# Fitting a nanobody to the PH domain of FGD3

A binding site built largely from beta strands poses a mixed chemical problem. Its backbone groups need hydrogen-bond partners, its oily side chains favor shelter from water, and its charged ones are costly to bury. A binder has to accommodate them all with one surface.

The target here is a PH domain of FYVE, RhoGEF and PH domain-containing protein 3 (FGD3) from Pongo abelii, and the binder is a 126-residue nanobody. All structures and binding effects below are computed estimates that would need confirming by experiment.

Target sequence: ELIKEGQIQKLSAKNGTPQDRHLFLFNSMILYCVPKLRLMGQKFSVREKMDISGLQVQDIVKPNTAHTFIITGRKRSLELQTRTEEEKKEWIQIIQATIE

Starting nanobody: EVQLVESGGGVVQPGGSLRLSCAASGFTLSNHMMYWYRQAAGIERELIASIRFSGETAYVDSVKGRFTISRDNSENTMYLQMNSLRAEDTGLYYCAKAKIYISVGRHVVRAEPDVWGQGTLVTVSS

The predicted pose of the binder on its target:
């Protein structure tokens, strides 16, 4: 069952540049997706399926980087950025509640 | 029961403005991707604007800069402000609630309408 979805930025591990992404949070998984821009957010290519089992979420405070957090799954970590601090806190809260 | 009811349509002169409303019941509007579509006579419905769970909006080029989608979560209502209206904007305007479909074998997610309103007619004529 879908719990939350929304646009999010993924910070490139190479150079820190924000990249447009989309998250779908379900009770058992997160789908980490690239939106198909020509379709106004109607179609998304899945880049990563991250199981809720074993997932960790961490608030991050970095110099010169605002509204960021990390989700860590079995295979990799994703450093994510939202538009506002309120949006970040909403994501962290709902993801943490879904883990528990 | 999930329902969407559009209102605010009418007759307006070219260059005029209208604000359409989409009142939702049976679900929380801000927890879903929501769409505005329009349908001119003899043509299939076309997607013209969307608003995401996060509040982010997107528009097709033909309405960008003229139409603004917004929502009022306390009223569980989405709006479409239409400015600088043109004759080609004439048609039935529908709001829709998206449902998420996952194609596991193709690694694709689609957000497609599953609930529609009845439509509200907008006529732009001199």
């Amino acid at each position: 069952e879908l719990i939350k979805e929304g646009q999010i930025q993924k910070l490139s591990a190479k150079n820190g540049t924000p990249q447009d992404r989309h998250l779908f949070l379900f009770n058992s998984m997160i789908l980490y997706c690239v939106p198909k821009l020509r379709l106004m957010g109607q179609k998304f290519s899945v880049r990563e399926k991250m199981d809720i089992s074993g997932l960790q979420v961490q608030d991050i405070v970095k110099p010169n980087t605002a509204h960021t957090f990390i989700i860590t799954g079995r295979k990799r970590s994703l450093e994510l950025q939202t538009r506002t601090e309120e949006e970040k806190k909403e994501w962290i809260q709902i993801i943490q509640a879904t883990i528990e | 029961e999930v329902q969407l009811v559009e209102s605010g349509g009418g007759v307006v002169q070219p260059g005029g403005s209208l604000r359409l409303s989409c009142a939702a019941s049976g679900f929380t509007l801000s927890n879903h991707m929501m769409y505005w579509y329009r349908q001119a006579a003899g043509i299939e419905r076309e997607l013209i604007a969307s608003i995401r769970f996060s509040g982010e909006t997107a528009y097709v080029d033909s309405v960008k800069g003229r139409f603004t989608i917004s929502r009022d979560n306390s009223e569980n209502t989405m709006y479409l402000q239409m400015n600088s209206l043109r004759a080609e904007d004439t048609g039935l305007y529908y709001c829709a609630k998206a449902k998420i479909y996952i194609s596991v074998g193709r690694h694709v997610v689609r957000a497609e309408p599953d609930v529609w309103g009845q439509g509200t007619l907008v006529t732009v004529s001199s």

Numbering runs sequentially along each chain, without an antibody numbering scheme. Mutations are always in the nanobody, mostly in its binding loops, CDR1 to CDR3. A script chooses them and applies them to the incumbent, the best design so far.

## Y59S + I100P

Y59 in CDR2 only grazes target M40, while I100 in CDR3 rests on target F24. Predicted affinity with both mutations is far worse, so the starting design stays.

No reliable binding arrangement emerges. Proline removes a backbone NH and restricts the loop's shape, which could disrupt CDR3, but Y59S may contribute too.

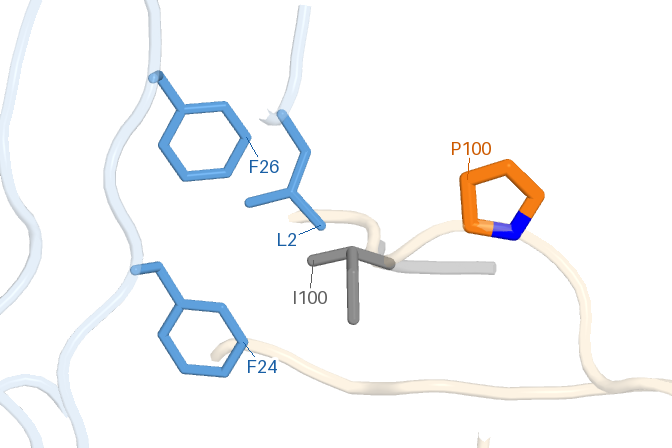
I100P beside target L2, F24 and F26, with the old side chain gray, the new one orange and target residues blue. Dashes in these pictures mark polar contacts in a single prediction; the text goes by what most predictions agree on, which may be fewer bonds.

## S50V + R110Q

S50 in CDR2 hydrogen-bonds to the backbone of target M40, and R110 in CDR3 brushes target Q42 and K43. In the model, this pair seems unfavorable to binding, and it is dropped.

V50 now leans on target M40 and Q110 on target K43. Valine has no hydroxyl, so the lost hydrogen bond is a plausible cost.

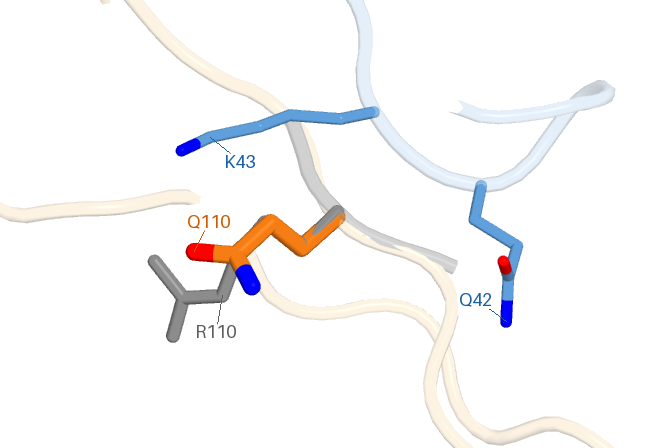
R110Q near target Q42 and K43.

## Y35S + I102V

Y35 in CDR1 touches target Q42, and I102 in CDR3 sits against target F26 and L31. Computed binding is about unchanged, and the incumbent stays.

V102 keeps both partners, while S35 has no lasting contact. Elsewhere, binder M33 leaves target F44 and binder R52 gains contacts, including a salt bridge to target E5, so gains may offset losses.

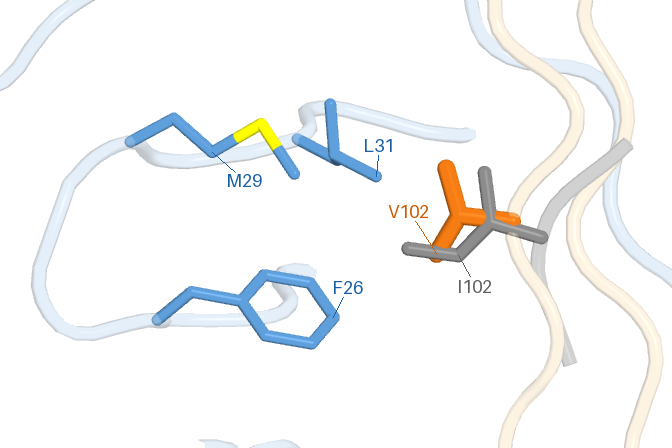
I102V with target F26, M29 and L31.

## E56T + H107S + V108E + V109Y

E56 in CDR2 touches target Q7 and forms a salt bridge with target R83. In CDR3, H107 and V109 pair backbone to backbone with target V46 and F44, as neighboring strands do. V109 also contacts target F24 and F44, and V108 meets target K43. This mutant is expected to bind far less avidly than the incumbent and is discarded.

The model cannot place it with confidence. Tyrosine may be too bulky at 109, though the other mutations cloud the cause.

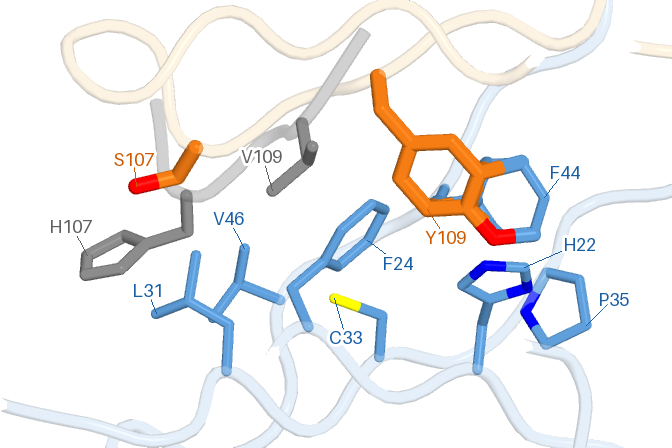
V109Y and H107S among target residues including F24, L31, F44 and V46.

## M33V + F53Y

M33 in CDR1 contacts target E5 and F44. F53 in CDR2 lies against target K4 and E5, hydrogen-bonding to the latter through its backbone. Predicted affinity is roughly maintained, and neither mutation is kept.

Y53 reproduces phenylalanine's contacts. The shorter V33 loses target F44, suggesting that this particular contact is dispensable.

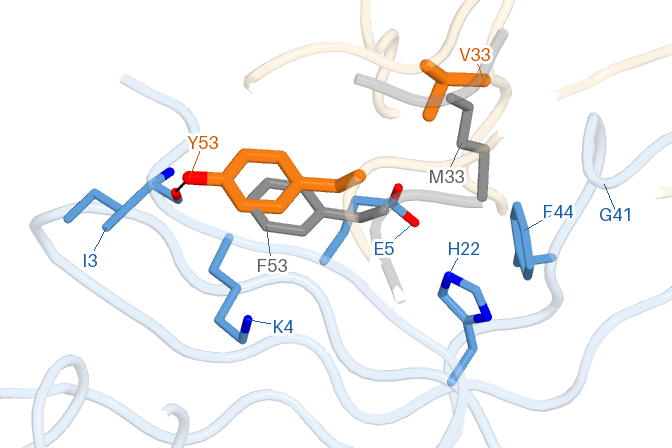
F53Y and M33V near target K4, E5 and F44.

## A58V + V108A

A58 in CDR2 touches target M40, and V108 rests on target K43. The pair seems inconsequential for modelled binding, so the incumbent stands.

V58 makes no consistent contact, A108 only skims the target, and binder R106 comes near the like-charged target K49. Apparently neither original contact is essential.

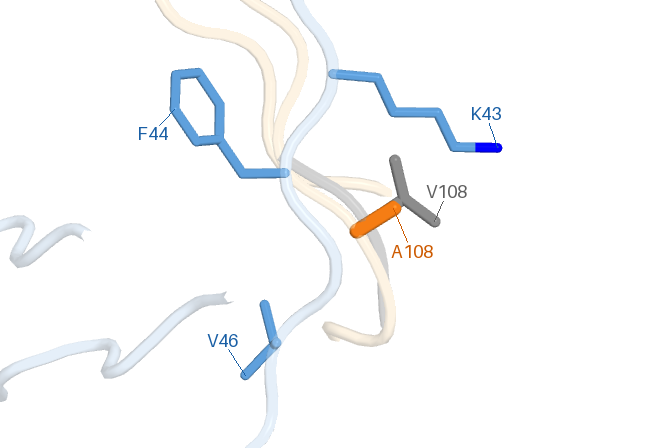
V108A beside target K43, F44 and V46.

## R52F + F53L

These CDR2 neighbors contact target H22 (R52) and target K4 and E5 (F53). Binding after the swaps is predicted to be much the same, and they are not adopted.

F52 spreads across target Q7, H22 and G41, while L53 keeps the backbone bond to target E5. Binder I100 slips off target F24, perhaps cancelling any gain.

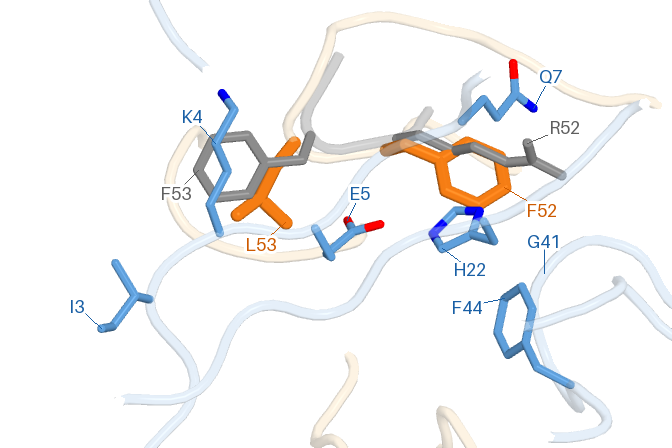
R52F and F53L with target K4, E5, Q7, H22 and G41.

## F53M + A111L

F53 lies along target K4 and E5, and A111 in CDR3 pairs its backbone with that of target Q42. The mutant is expected to bind more avidly and becomes the incumbent.

L111 preserves the pairing and reaches target F24 and F44. M53 makes only glancing contact, while binder R52 gains a salt bridge to target E5 and binder I100 reaches target F26. Leucine covering aromatic rings is an attractive explanation, although it is not tested alone.

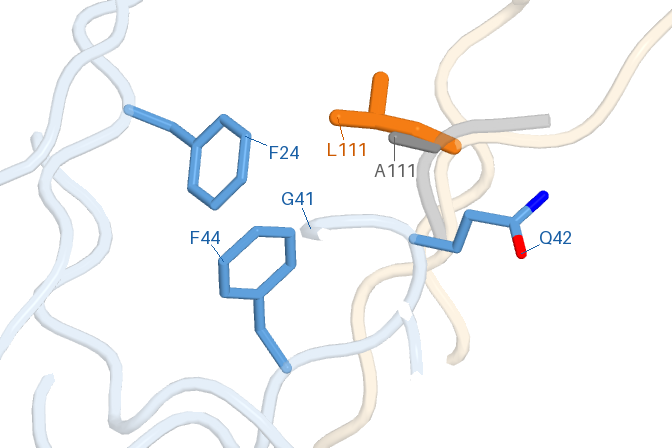
A111L with target F24, G41, Q42 and F44.

## M53H + V109L

M53 brushes target I3 and E5, and V109 sits on target F24 and F44. Predicted affinity worsens, and the variant is set aside.

H53 recovers the contacts phenylalanine had, and L109 keeps valine's partners and backbone bond. The contacts do not explain the decline.

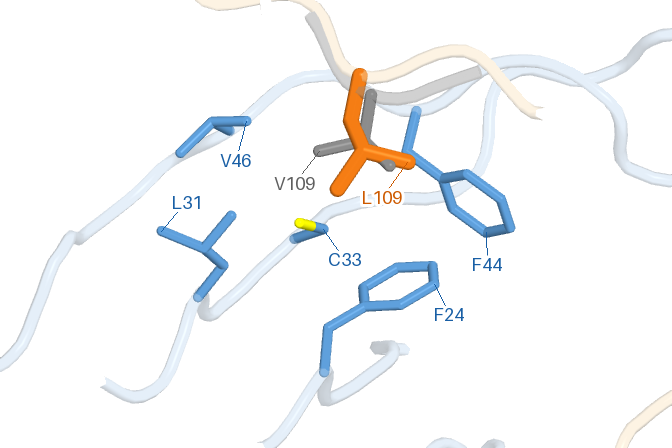
V109L among target F24, L31, C33, F44 and V46.

## I102G + V108S + V109T + R110K

I102 covers target F26 and L31, V109 covers target F24 and F44, and V108 and R110 both meet target K43. This combination seems strongly unfavorable to computed binding and is rejected.

There is no dependable complex to inspect. Glycine removes a side chain, and serine and threonine bring in hydroxyls, so CDR3 probably loses much of its oily grip.

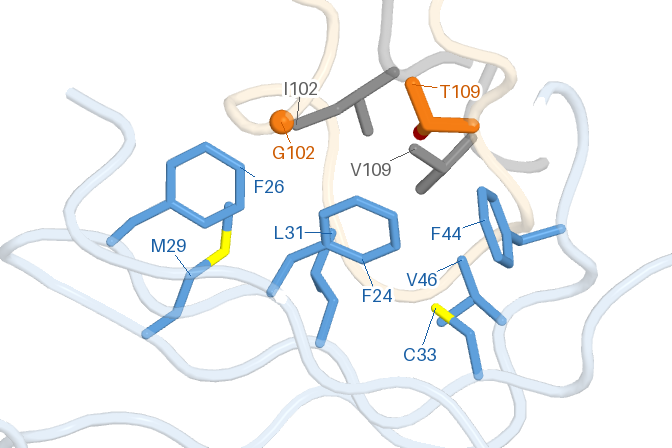
V109T and I102G, laid onto the incumbent's pose, near target F24, F26, L31 and F44.

## V108L + L111A

V108 touches target K43, while L111 contacts target F24 and F44 and pairs with target Q42. Predicted binding is sharply reduced, so the incumbent remains.

The model finds no convincing placement. Losing leucine's cover of the rings is a likely factor, but the starting design docks with alanine at 111, so V108L or the inherited M53 may also matter.

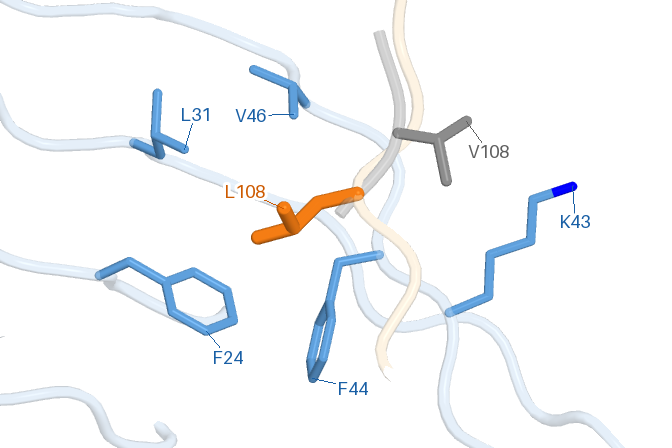
V108L with target F24, L31, K43, F44 and V46.

## R52F + H107L

R52 has a salt bridge to target E5 and a hydrogen bond to target H22, and H107 pairs with target V46. The mutant is expected to bind about as well as the incumbent, which stays.

F52 lies against target E5, H22, G41 and F44, apparently trading polar bonds for comparable packing. L107 keeps the pairing, which uses only backbone atoms.

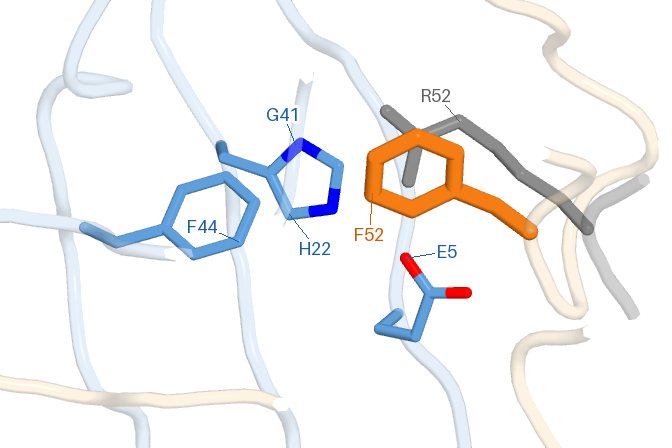
R52F among target E5, H22, G41 and F44.

## V104L + R110S

In CDR3, V104 has no persistent target contact, and R110 leans on target K43. Predicted affinity improves, and both mutations are carried forward.

L104 reaches target L31 and K49. S110 still touches target K43, though binder V108 no longer does. Leucine's longer reach may help, as may removing a positive charge beside a lysine.

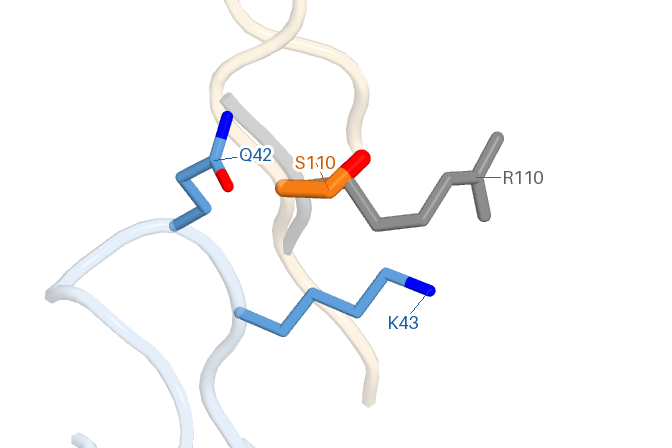
R110S beside target Q42 and K43.

## Y35F + R52T + M53E + L111A

Y35 touches target Q42, R52 bridges to target E5, M53 skims target L2, I3 and E5, and L111 rests on target F24 while pairing with target Q42. The set seems highly unfavorable to modelled binding and is dropped.

The nanobody shifts. E53 gains a salt bridge to target K4, but T52 lacks the one to target E5, and A111 misses target F24. Binder framework residues Y37 and L47 lose their holds on target Q42 and M40, respectively. The cost is probably spread over several positions.

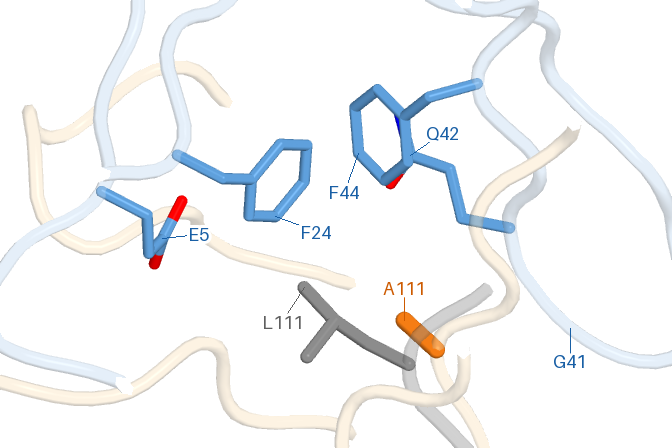
L111A with target E5, F24, G41, Q42 and F44.

## N31R + R52F + E56I + A58N

N31 in CDR1 has no regular partner, R52 and E56 form salt bridges with target E5 and R83, respectively, and A58 grazes target M40. Computed binding is improved, making this variant the incumbent.

R31 hydrogen-bonds to the backbone of target I3, and F52 covers target E5, H22, G41 and F44. I56 settles on target G6 and Q7, and N58 on target M40. Earlier variants containing R52F only tie, so the gain plausibly depends on the other mutations or on the combination.

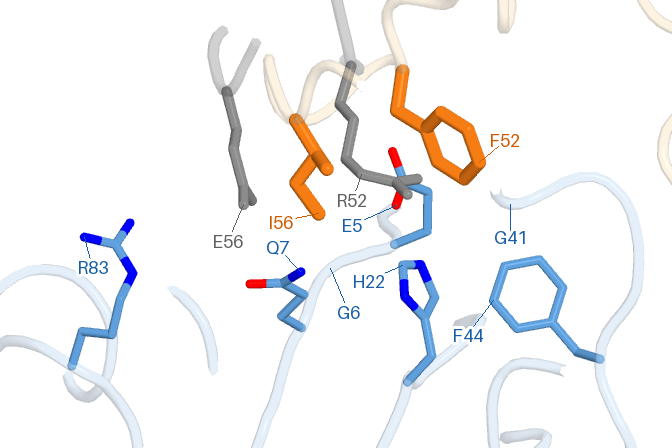
R52F and E56I near target E5, G6, Q7, H22, F44 and R83.

## I102R + V109L

I102 contacts target F26 and L31, and V109 contacts target F24 and F44. This mutant is expected to bind less avidly and is not kept.

R102 loses target L31, L109 adds target F26, and binder L47 leaves target M40 and Q42. Arginine's charge may suit the oily patch poorly. Both variants with V109L decline, so leucine may also fit less well despite its reach.

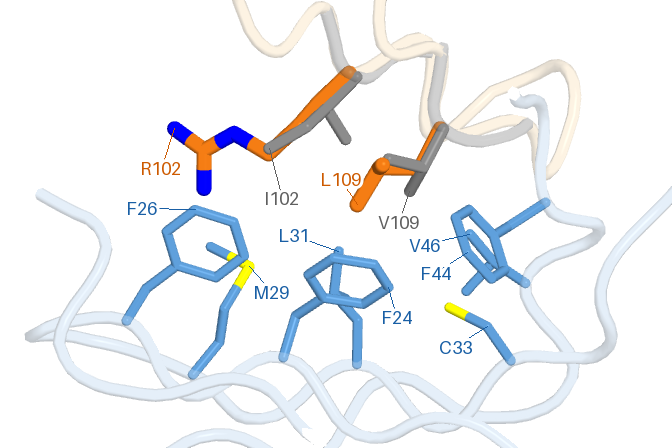
V109L and I102R with target F24, F26, L31 and F44.

## M53R + I56E + I102V + H107L

M53 touches target L2 and E5, I56 sits on target G6 and Q7, I102 covers target F26 and L31, and H107 pairs with target V46. Predicted affinity worsens, and the incumbent holds.

R53 keeps its backbone bond to target E5 but loses the packing there. E56 hydrogen-bonds to the backbone of target Q7 but leaves target G6, and binder L47 again disengages. V102 and L107 retain their contacts and appear in earlier ties, which points tentatively to the new charges.

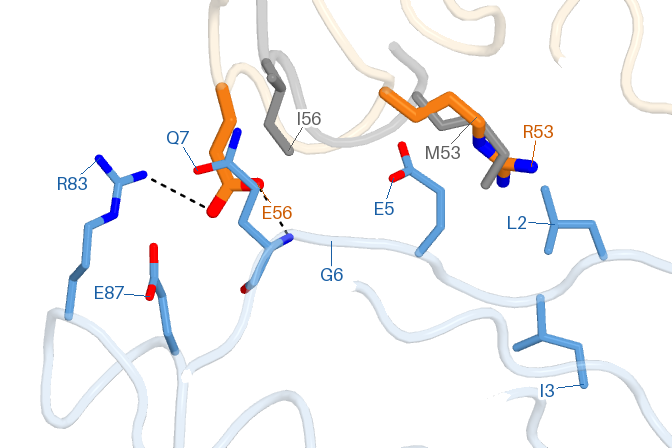
M53R and I56E near target L2, E5, G6, Q7 and R83.

## The resulting design

The best design is the one produced by N31R + R52F + E56I + A58N, which also inherits F53M + A111L and V104L + R110S. Its predicted binding is far better than the starting nanobody's, and its interface is modelled with confidence.

Final sequence: EVQLVESGGGVVQPGGSLRLSCAASGFTLSRHMMYWYRQAAGIERELIASIFMSGITNYVDSVKGRFTISRDNSENTMYLQMNSLRAEDTGLYYCAKAKIYISLGRHVVSLEPDVWGQGTLVTVSS

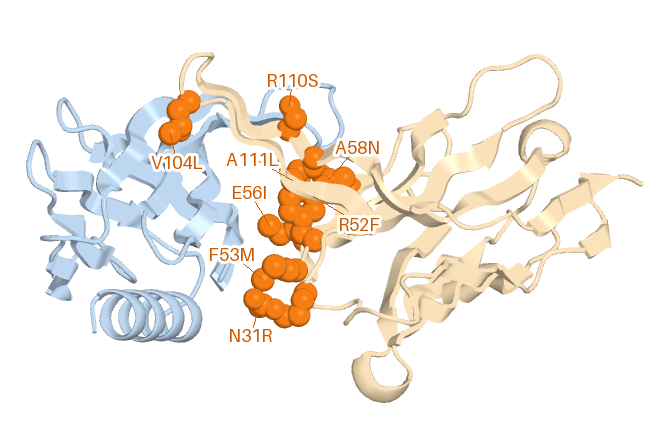
The whole final complex, with the target pale blue, the binder pale orange and side chains that differ from the start as orange spheres.

## What this target wants from a binder

The predictions favor a CDR3 that runs alongside the target like an extra strand, with binder positions 107, 109 and 111 bonding to the backbone of target V46, F44 and Q42. Around that pairing they favor aliphatic side chains: I100, I102, V109 and L111 cover the patch formed by target F24, F26, L31 and F44. Leucine at 104 and serine at 110 are favored as a pair.

CDR1 and CDR2 hold the target's first residues. Binder R31 bonds to the backbone of target I3, and the backbones of binder M53 and S54 bond to target E5. Position 53 accepts several uncharged side chains, and in the best combination hydrophobic F52 and I56 replace salt bridges. Binder L47, N58 and V60 gather around target M40.

The predictions argue against replacing binder V109, returning 111 to alanine, putting proline at 100, or putting glycine or arginine at 102. Charged residues at 53 and valine at 50 also appear only in losing variants. Because every mutation is tested alongside others, these preferences are inferences, and they are firmest at 109 and 111, where several variants agree.